The target was ParE4, a toxin of a bacterial toxin–antitoxin family, from Hyphomicrobiales. The sequence used may represent only one domain of the protein.

Target sequence: MSFKLSAEAEEDIIAIAEQGVRVFGAGQAKRYHDELFALFDLIAVNPCIARERDEIDPPVRIHPFKAHLVVYRIEDDETIFVQPCC

Starting minibinder, 71 residues: DENMSDEELKRFFRRQHDEVVRKLLEKGKISEADAREAERILQTILSMPRRTMRVMFKAAMIYLNALLNEN

Modelled complex:
């Protein structure tokens, strides 16, 4: 199972990388990224790890990650869309 | 780039990645274990659809180049 990023998630991944390096330095920012990437892989293998939130339209699943929320949904081909959140 | 096949793009990304990792190892900025982890991450990135692959590779290179340029 693989994952895909929405256009918004793509922009946020780059912004997180740039801001992280600028604010926290390369080493700490890379550790944060490695952990986030590992979480993406975990969600791709276990997509039902977070419950579906029907109170949101369209329904999504939300997994917390430090200062961000990983917002995703499952599609027919097991695609994961990630959206960062404040 | 748009004119490259997917395989040509993957080879281009691999060359870029390997050059930066080699420099990081040479300068003692990362360990061999760190380099193996970077390789595993690259393999995952290269398995992604073309558009996602480009974004994730760009992010990975931002971090690696920042390590290389850090004093």
């Amino acid at each position: 199972m693989s994952f895909k990023l929405s256009a918004e998630a793509e922009e946020d991944i780059i912004a997180i990388a740039e801001q992280g390096v600028r604010v926290f330095g390369a080493g700490q920012a890379k550790r944060y990224h490695d952990e986030l990437f590992a979480l993406f892989d975990l969600i791709a293998v276990n997509p039902c790890i977070a419950r579906e939130r029907d109170e949101i339209d369209p329904p999504v699943r939300i997994h917390p990650f430090k200062a961000h929320l990983v917002v995703y949904r499952i599609e027919d081909d097991e695609t994961i869309f990630v959206q960062p959140c404040c | 780039d748009e004119n490259m096949s997917d395989e040509e793009l993957k080879r281009f990304f691999r060359r870029q990645h390997d050059e930066v990792v080699r420099k990081l190892l040479e300068k003692g900025k990362i360990s061999e274990a760190d380099a193996r982890e970077a390789e595993r991450i690259l393999q995952t990135i290269l398995s992604m659809p073309r558009r996602t692959m480009r974004v994730m590779f760009k992010a990975a290179m931002i971090y690696l180049n920042a390590l290389l340029n850090e004093n």

The site was mostly helical. One stretch of the target presented acidic Glu10 and Glu11, followed by nonpolar Ile13, Ile14, Ala17 and Val21. Another presented Ala26, Ala29, Lys30, His33, Asp34 and Phe37, and a strand added Phe3 and Leu5. The starting binder met this surface mainly through helix 3, with help from helix 2 and the loop between them.

All structures and outcomes here were predicted by a model rather than measured, so real binding may differ. Every change was made in the binder, and each variant was built on and compared with the best design so far, called the baseline.

## Variant 1: Met56 to Ser

Changing Met56 to Ser in helix 3 reduced predicted binding. The methionine had rested against the target's Leu5 and Phe37, whereas the serine variant could not be placed reliably. Serine is short and polar, so it probably left these hydrophobic side chains without a partner. The starting design remained the baseline.

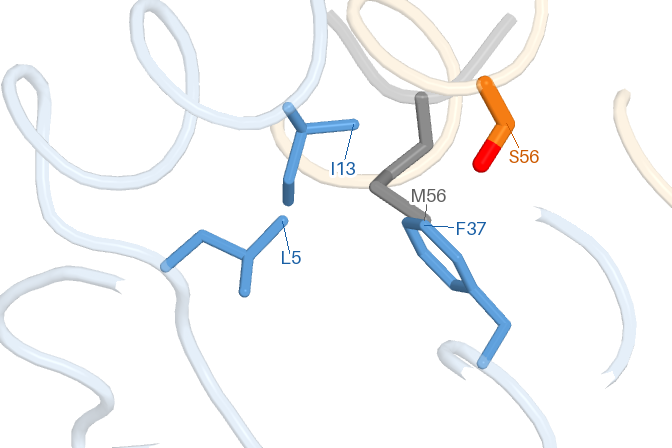
Met56 to Ser, with the old side chain in gray, the new one in orange and the target's Leu5, Ile13 and Phe37 in blue. These views use one predicted model apiece and draw its polar contacts as dashes; only those that persist from model to model count as bonds in the text.

## Variant 2: Asp34 to Glu

With the binder's Asp34 changed to Glu in helix 2, the design ranked better and became the baseline. Neither side chain made a lasting contact with the target, although elsewhere the binder's Val55 came to touch the target's Leu5. The change preserved the charge and added only a methylene group, and the contacts did not clearly explain the gain.

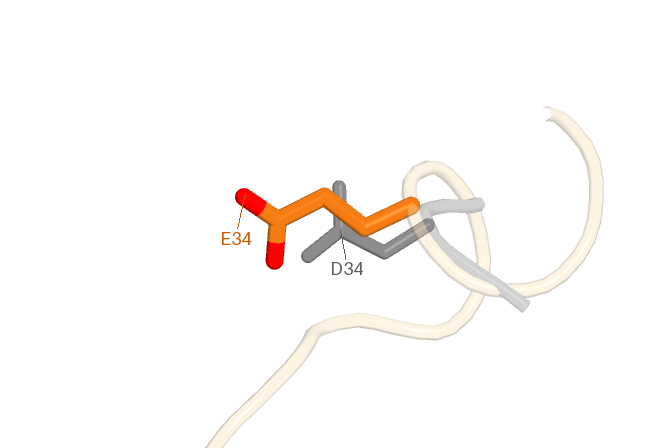
Asp34 to Glu on the binder, with no target residue near enough to be drawn.

## Variant 3: Glu37 to Arg

Glu37 to Arg, also in helix 2, was predicted to be advantageous and was carried forward. The glutamate had no stable partner, but the arginine lay against the target's Asp34, which the binder's Ile41 now reached too. The binder's Thr52 gained a hydrogen bond to the backbone of target Leu5, and its Val55 shifted from that leucine to target Ile13. A positive side chain plausibly suited the nearby aspartate better than a negative one, though no salt bridge appeared.

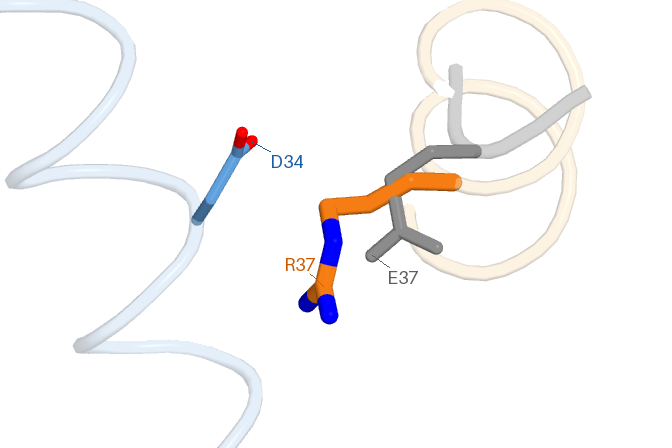
Glu37 to Arg beside the target's Asp34.

## Variant 4: Positions 41, 63 and 66

Together, Ile41 to Glu, Tyr63 to Phe and Ala66 to Ile ranked far worse and were dropped. In the baseline, Ile41 in helix 2 touched the target's His33, Asp34 and Phe37. In helix 3, Tyr63 spanned the target's Ala17, Val21, Ala29, Lys30 and His33, while Ala66 met its Val21 and Ala26. The model found no dependable arrangement for the variant. An acid near target Asp34, or crowding at binder position 66, might have been responsible, but the effects could not be separated.

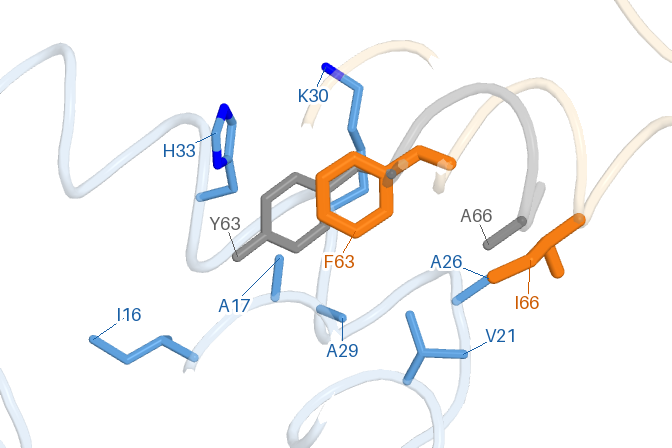
Tyr63 to Phe and Ala66 to Ile, with target residues including Ala17, Val21, Ala26, Lys30 and His33.

## Variant 5: Pro49 to Gln

Pro49 to Gln, in the connecting loop, left predicted binding essentially unchanged. The proline had only grazed the target's Ser2, Phe3 and Lys4, while the glutamine formed a hydrogen bond with its Glu78. Such a bond may gain little when both partners could otherwise bond with water. The baseline kept its proline.

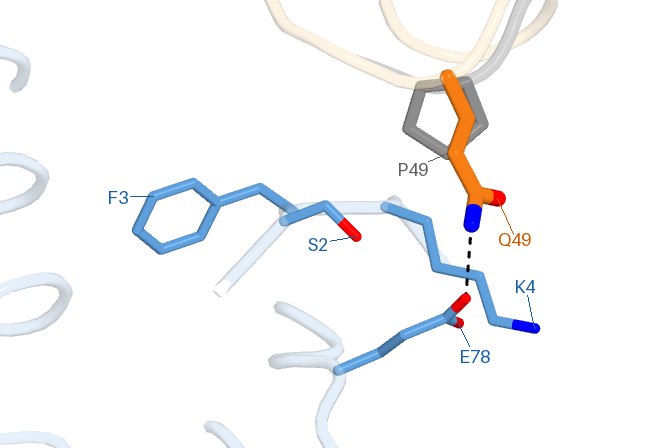
Pro49 to Gln near the target's Ser2, Phe3, Lys4 and Glu78.

## Variant 6: Positions 55 and 63

Val55 to Ala and Tyr63 to Val made the design more likely to bind, by the model, and both entered the baseline. Each shortened a side chain in helix 3. Ala55 still touched the target's Glu10 but gave up its Ile13 and Ile14. Val63 retained the target's Ala29, Lys30 and His33 but no longer reached its Ala17 and Val21.

Elsewhere, hydrogen bonds appeared from binder Arg51 to the backbone of target Leu5, and from the backbone of binder Thr52 to target Glu10. The binder's Ile62 moved from target Ile14 to Glu18, and its Met48 drew away from target Phe37. Less bulk may have let the helix settle more favorably, although neither change could be credited alone.

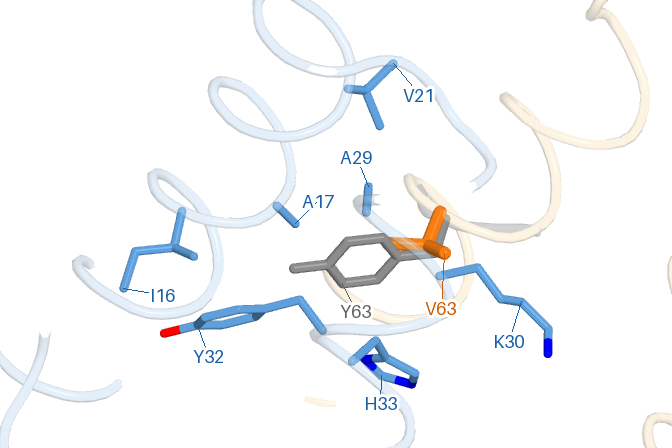
Tyr63 to Val among target residues including Ala17, Val21, Ala29, Lys30 and His33.

## Variant 7: Leu67 to Lys

After Leu67 was changed to Lys near the end of helix 3, the design was predicted to bind much more weakly. Both side chains lay against the target's Ala26 and Lys30, so the likely difficulty was chemical: a positive charge had replaced a hydrophobic group beside another lysine. Farther away, the binder's Pro49 lost touch with target Lys4, and its Arg51 lost the bond to target Leu5. Leucine was retained.

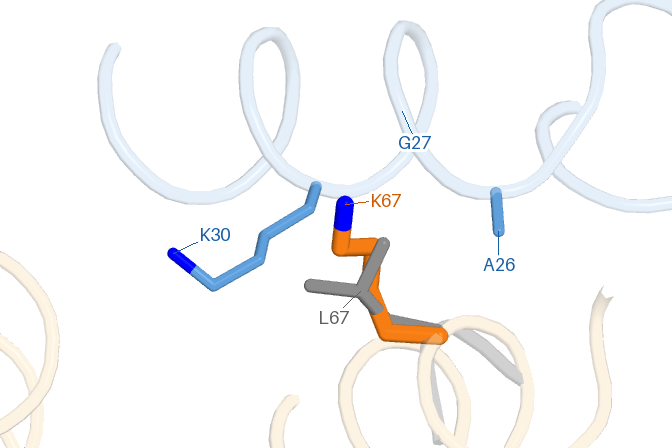
Leu67 to Lys beside the target's Ala26, Gly27 and Lys30.

## Variant 8: Ala60 to Gln

Ala60 to Gln in helix 3 was predicted to be tolerated, with no clear gain. The alanine had scarcely reached the target's His33, whereas the longer glutamine hydrogen-bonded to it. The binder's Thr44 also formed a hydrogen bond with target Asp41. These polar contacts may only have repaid the cost of displacing water, and the baseline stayed as it was.

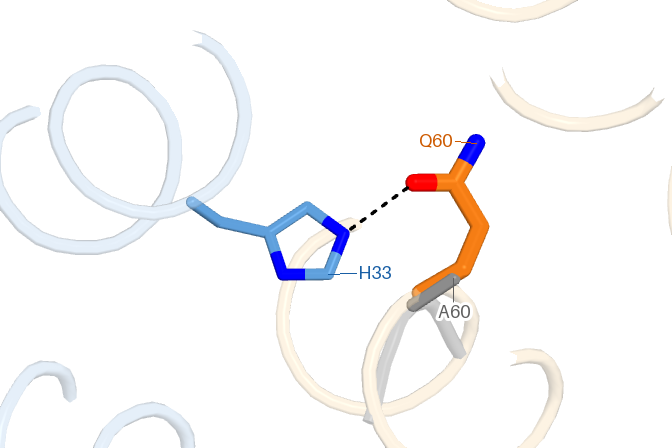
Ala60 to Gln next to the target's His33.

## Variant 9: Positions 48, 55 and 59

Combining Met48 to Arg, Ala55 to Ile and Ala59 to Leu sharply reduced predicted binding, and none was kept. Met48, in the loop, had lightly brushed the target's Phe3 and Phe37. In helix 3, Ala55 had touched target Glu10 and Ala59 target Ile13. The variant's placement was too uncertain to reveal new contacts. Larger side chains may have crowded the helix, or the arginine may have been poorly suited to its aromatic neighbors.

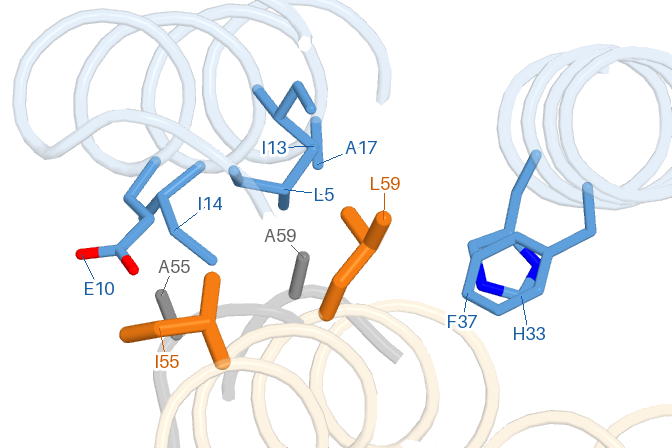
Ala59 to Leu and Ala55 to Ile, with target residues including Glu10, Ile13, Ile14 and Phe37.

## Variant 10: Positions 37, 52 and 56

The variant carrying Arg37 to Thr, Thr52 to Asp and Met56 to Phe ranked worse and was set aside. Thr37 still touched the target's Asp34. Phe56 kept the methionine's contacts with target Ile13 and Phe37 and added Leu5 and Phe40. Early in helix 3, Thr52 had hydrogen-bonded to the target's Glu10 and Leu5 backbone. Asp52 bonded to the target backbone at Lys4 and Leu5, but brought a negative charge close to Glu10. That repulsion may have outweighed the added packing, though it was not tested alone.

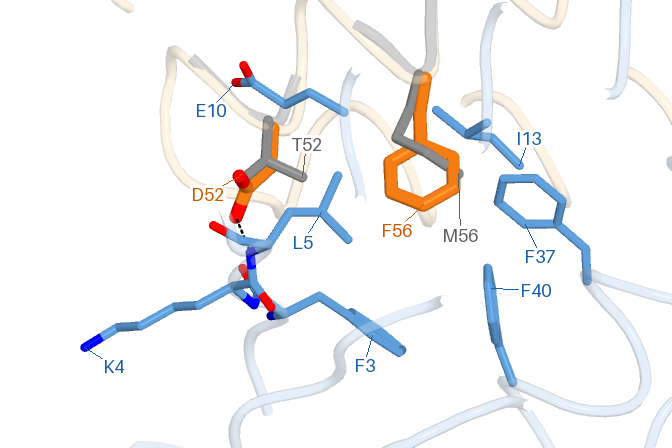
Thr52 to Asp and Met56 to Phe, with target residues including Lys4, Leu5, Glu10, Phe37 and Phe40.

## Variant 11: Positions 34, 47 and 64

With Glu34 to Asn, Ser47 to Arg and Leu64 to Arg, the design ranked about level with the baseline, which was retained. Binder position 34 remained at the fringe of target Lys30. In helix 2, Arg47 replaced a faint contact with target Ser2 by a salt bridge to Asp41. In helix 3, Arg64 exchanged packing against target Lys30 for a hydrogen bond to His33 and a salt bridge to Asp34. The cost of desolvating and ordering long side chains may have offset these attractions.

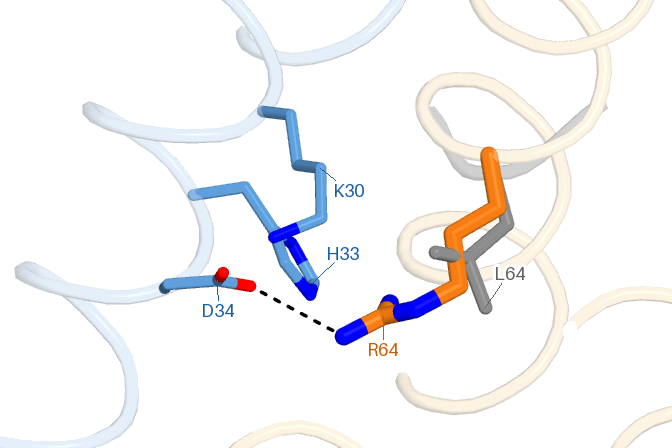
Leu64 to Arg near the target's Lys30, His33 and Asp34.

## Variant 12: Positions 47 and 63

Ser47 to Tyr with Val63 to Lys was predicted to be severely damaging, and neither was adopted. Ser47 had been marginal to the interface, while Val63 had nestled against the target's Ala29, Lys30 and His33. No trustworthy bound structure emerged. Placing a lysine in that close-fitting spot beside target Lys30 seemed the likelier problem, but the tyrosine could also have contributed.

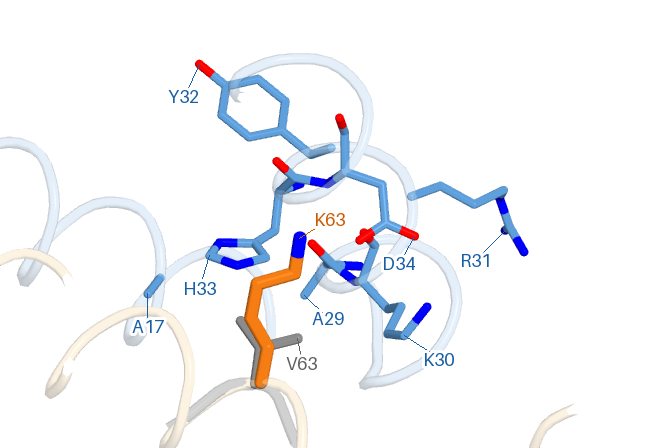
Val63 to Lys, overlaid on the baseline's pose, with target residues including Ala29, Lys30 and His33.

## Variant 13: Positions 45 and 51

Changing Ile45 to Tyr and Arg51 to Lys made binding less likely, by the model, so the baseline stood. In helix 2, Ile45 had leaned on the target's Phe37, which the tyrosine hardly met. In helix 3, Arg51 had formed a salt bridge with target Glu10 and a hydrogen bond to the Leu5 backbone, while the lysine only skimmed Glu10. Lysine keeps the charge but lacks arginine's broad hydrogen-bonding group. Either weakened contact could have mattered.

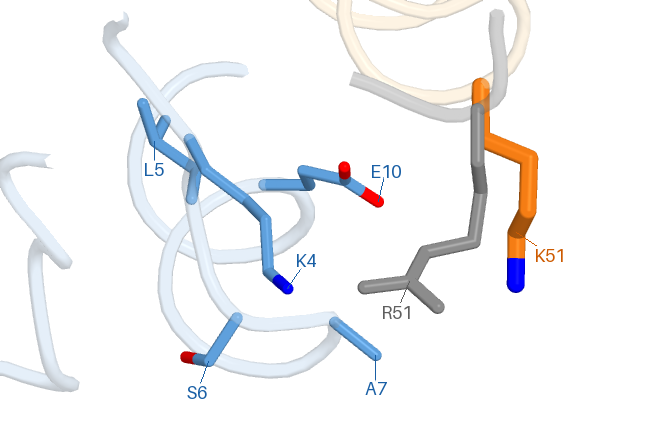
Arg51 to Lys, with the target's Lys4, Leu5, Ser6, Ala7 and Glu10.

## Variant 14: Positions 51 and 66

Arg51 to His paired with Ala66 to Met ranked far worse and was discarded. Histidine, shorter and usually uncharged, kept neither the salt bridge to target Glu10 nor the bond to target Leu5. Met66 touched the target's Val21, as the alanine had, and also its Ala26. The lost polar contacts, the extra bulk at binder position 66, or both may have caused the drop.

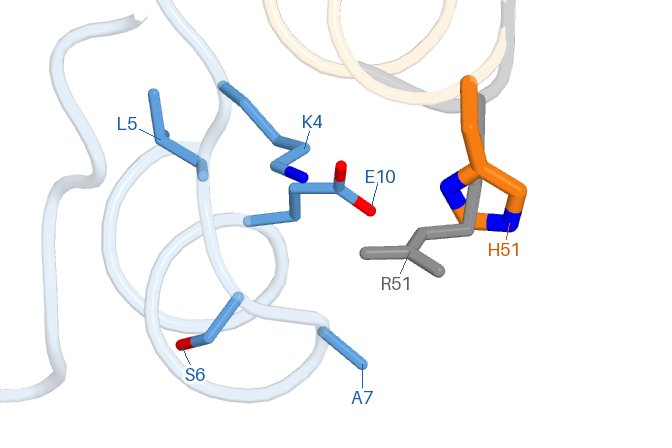
Arg51 to His, with the target's Lys4, Leu5, Ser6, Ala7 and Glu10.

## Variant 15: Ala55 to Ile

On its own, Ala55 to Ile reduced predicted binding and was not kept. The isoleucine preserved the contact with target Glu10 and added Ile14. However, the binder's Arg51 and Thr52 lost their hydrogen bonds to the backbone of target Leu5, and its Pro49 parted from target Lys4. A side chain branched close to the backbone may have nudged the start of helix 3 away from the target's strand.

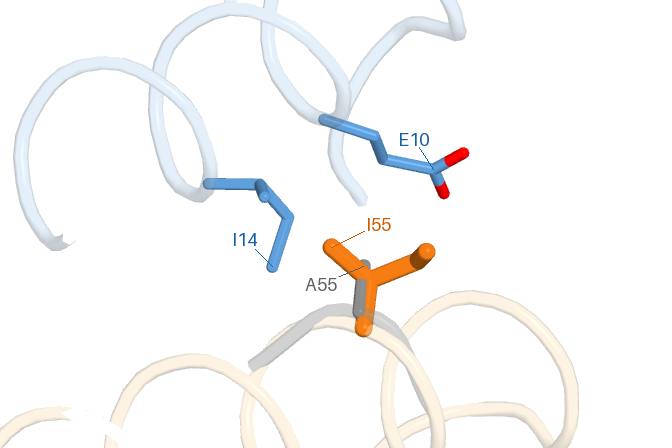
Ala55 to Ile beside the target's Glu10 and Ile14.

## Variant 16: Positions 55, 56 and 60

A design with Ala55 to Arg, Met56 to Leu and Ala60 to Gln was predicted to bind more tightly and became the baseline. Where the alanine had touched only target Glu10, Arg55 also lay along target Ile14 and formed salt bridges with Glu10 and Glu11. Unlike isoleucine, arginine has a flexible, unbranched stem and a positive tip, which plausibly suited this partly nonpolar, partly acidic patch.

Leu56 kept the target's Ile13 and Phe37 and added its Leu5, while Gln60 again bonded to target His33. The glutamine had made little difference alone, suggesting that the gain came from the other changes or from the combination. It came despite the binder's Ile45 leaving target Phe37 and its Arg51 losing the bond to target Leu5.

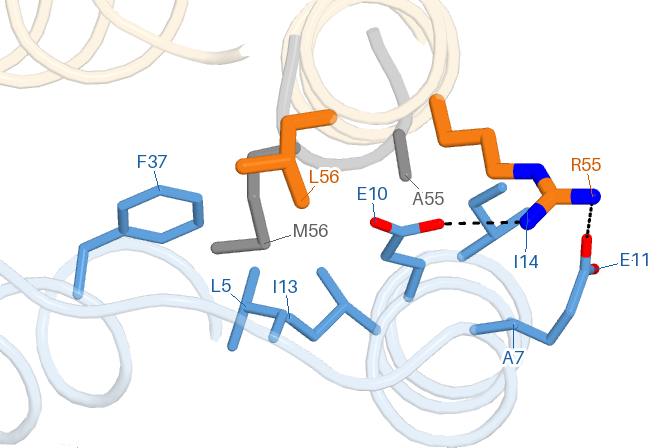
Met56 to Leu and Ala55 to Arg, with target residues including Leu5, Glu10, Glu11, Ile13, Ile14 and Phe37.

## Variant 17: Positions 34, 41 and 66

Glu34 to Arg, Ile41 to Leu and Ala66 to Gln together left the design far less likely to bind, by the model, and were rejected. Glu34 had only approached target Lys30. Ile41 had rested on the target's Asp34 and Phe37, and Ala66 on its Val21 and Ala26. The model could not settle on a placement, so charge reversal near the lysine, altered packing and crowding all remained possible causes.

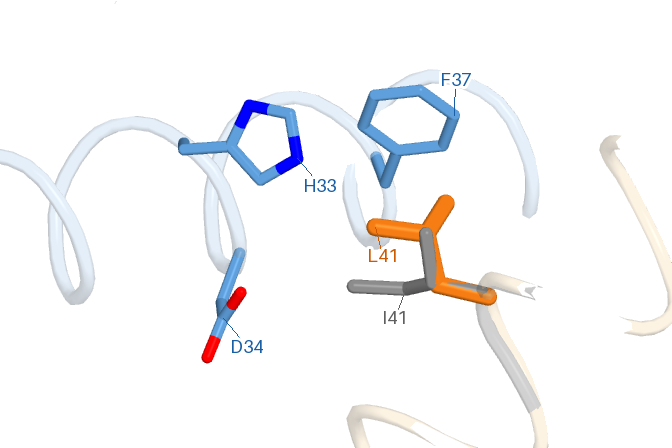
Ile41 to Leu, overlaid on the baseline's pose, with the target's His33, Asp34 and Phe37.

## The best design and what the predictions favored

Variant 16 was the best overall, ranking far better than the start, with a confidently predicted interface. Relative to the starting design, it carried Asp34 to Glu, Glu37 to Arg, Val55 to Arg, Met56 to Leu, Ala60 to Gln and Tyr63 to Val.

Final sequence: DENMSDEELKRFFRRQHDEVVRKLLEKGKISEAEARRAERILQTILSMPRRTMRRLFKAQMIVLNALLNEN

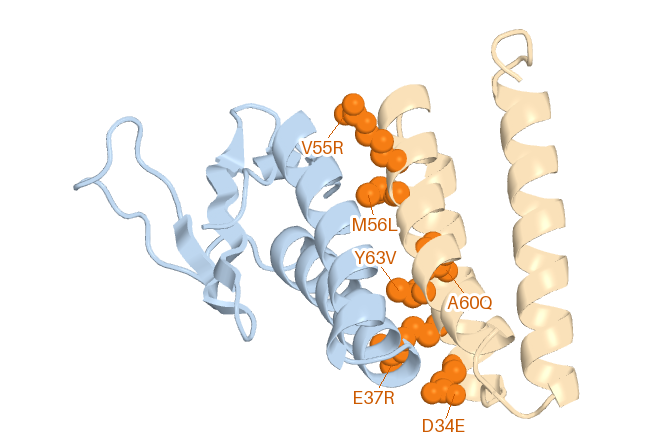
The whole final complex, with the target in pale blue, the binder in pale orange and side chains that differ from the start as orange spheres.

The predictions favored a largely nonpolar face on binder helix 3. It had Leu or Met at position 56 against the target's Leu5, Ile13 and Phe37, compact residues at 59, 63 and 66, and Leu at 67. Binder Ile41 supported it from helix 2. Around this face, the predictions favored partners for the target's acids: Arg37 beside target Asp34, Thr52 bonded to target Glu10, and Arg55 reaching target Glu10 and Glu11. Glu was preferred to Asp at binder position 34 for unclear reasons. Keeping binder Arg51 also appeared prudent, although it was not among the final design's main contacts.

The clearest things to avoid in the binder, each tested alone, were Ser at 56, Ile at 55 and Lys at 67. Combined changes cast less certain doubt on acids at 41 and 52, Lys at 63, and larger side chains at 59 and 66. Extra hydrogen bonds or salt bridges did not by themselves ensure improved predicted binding.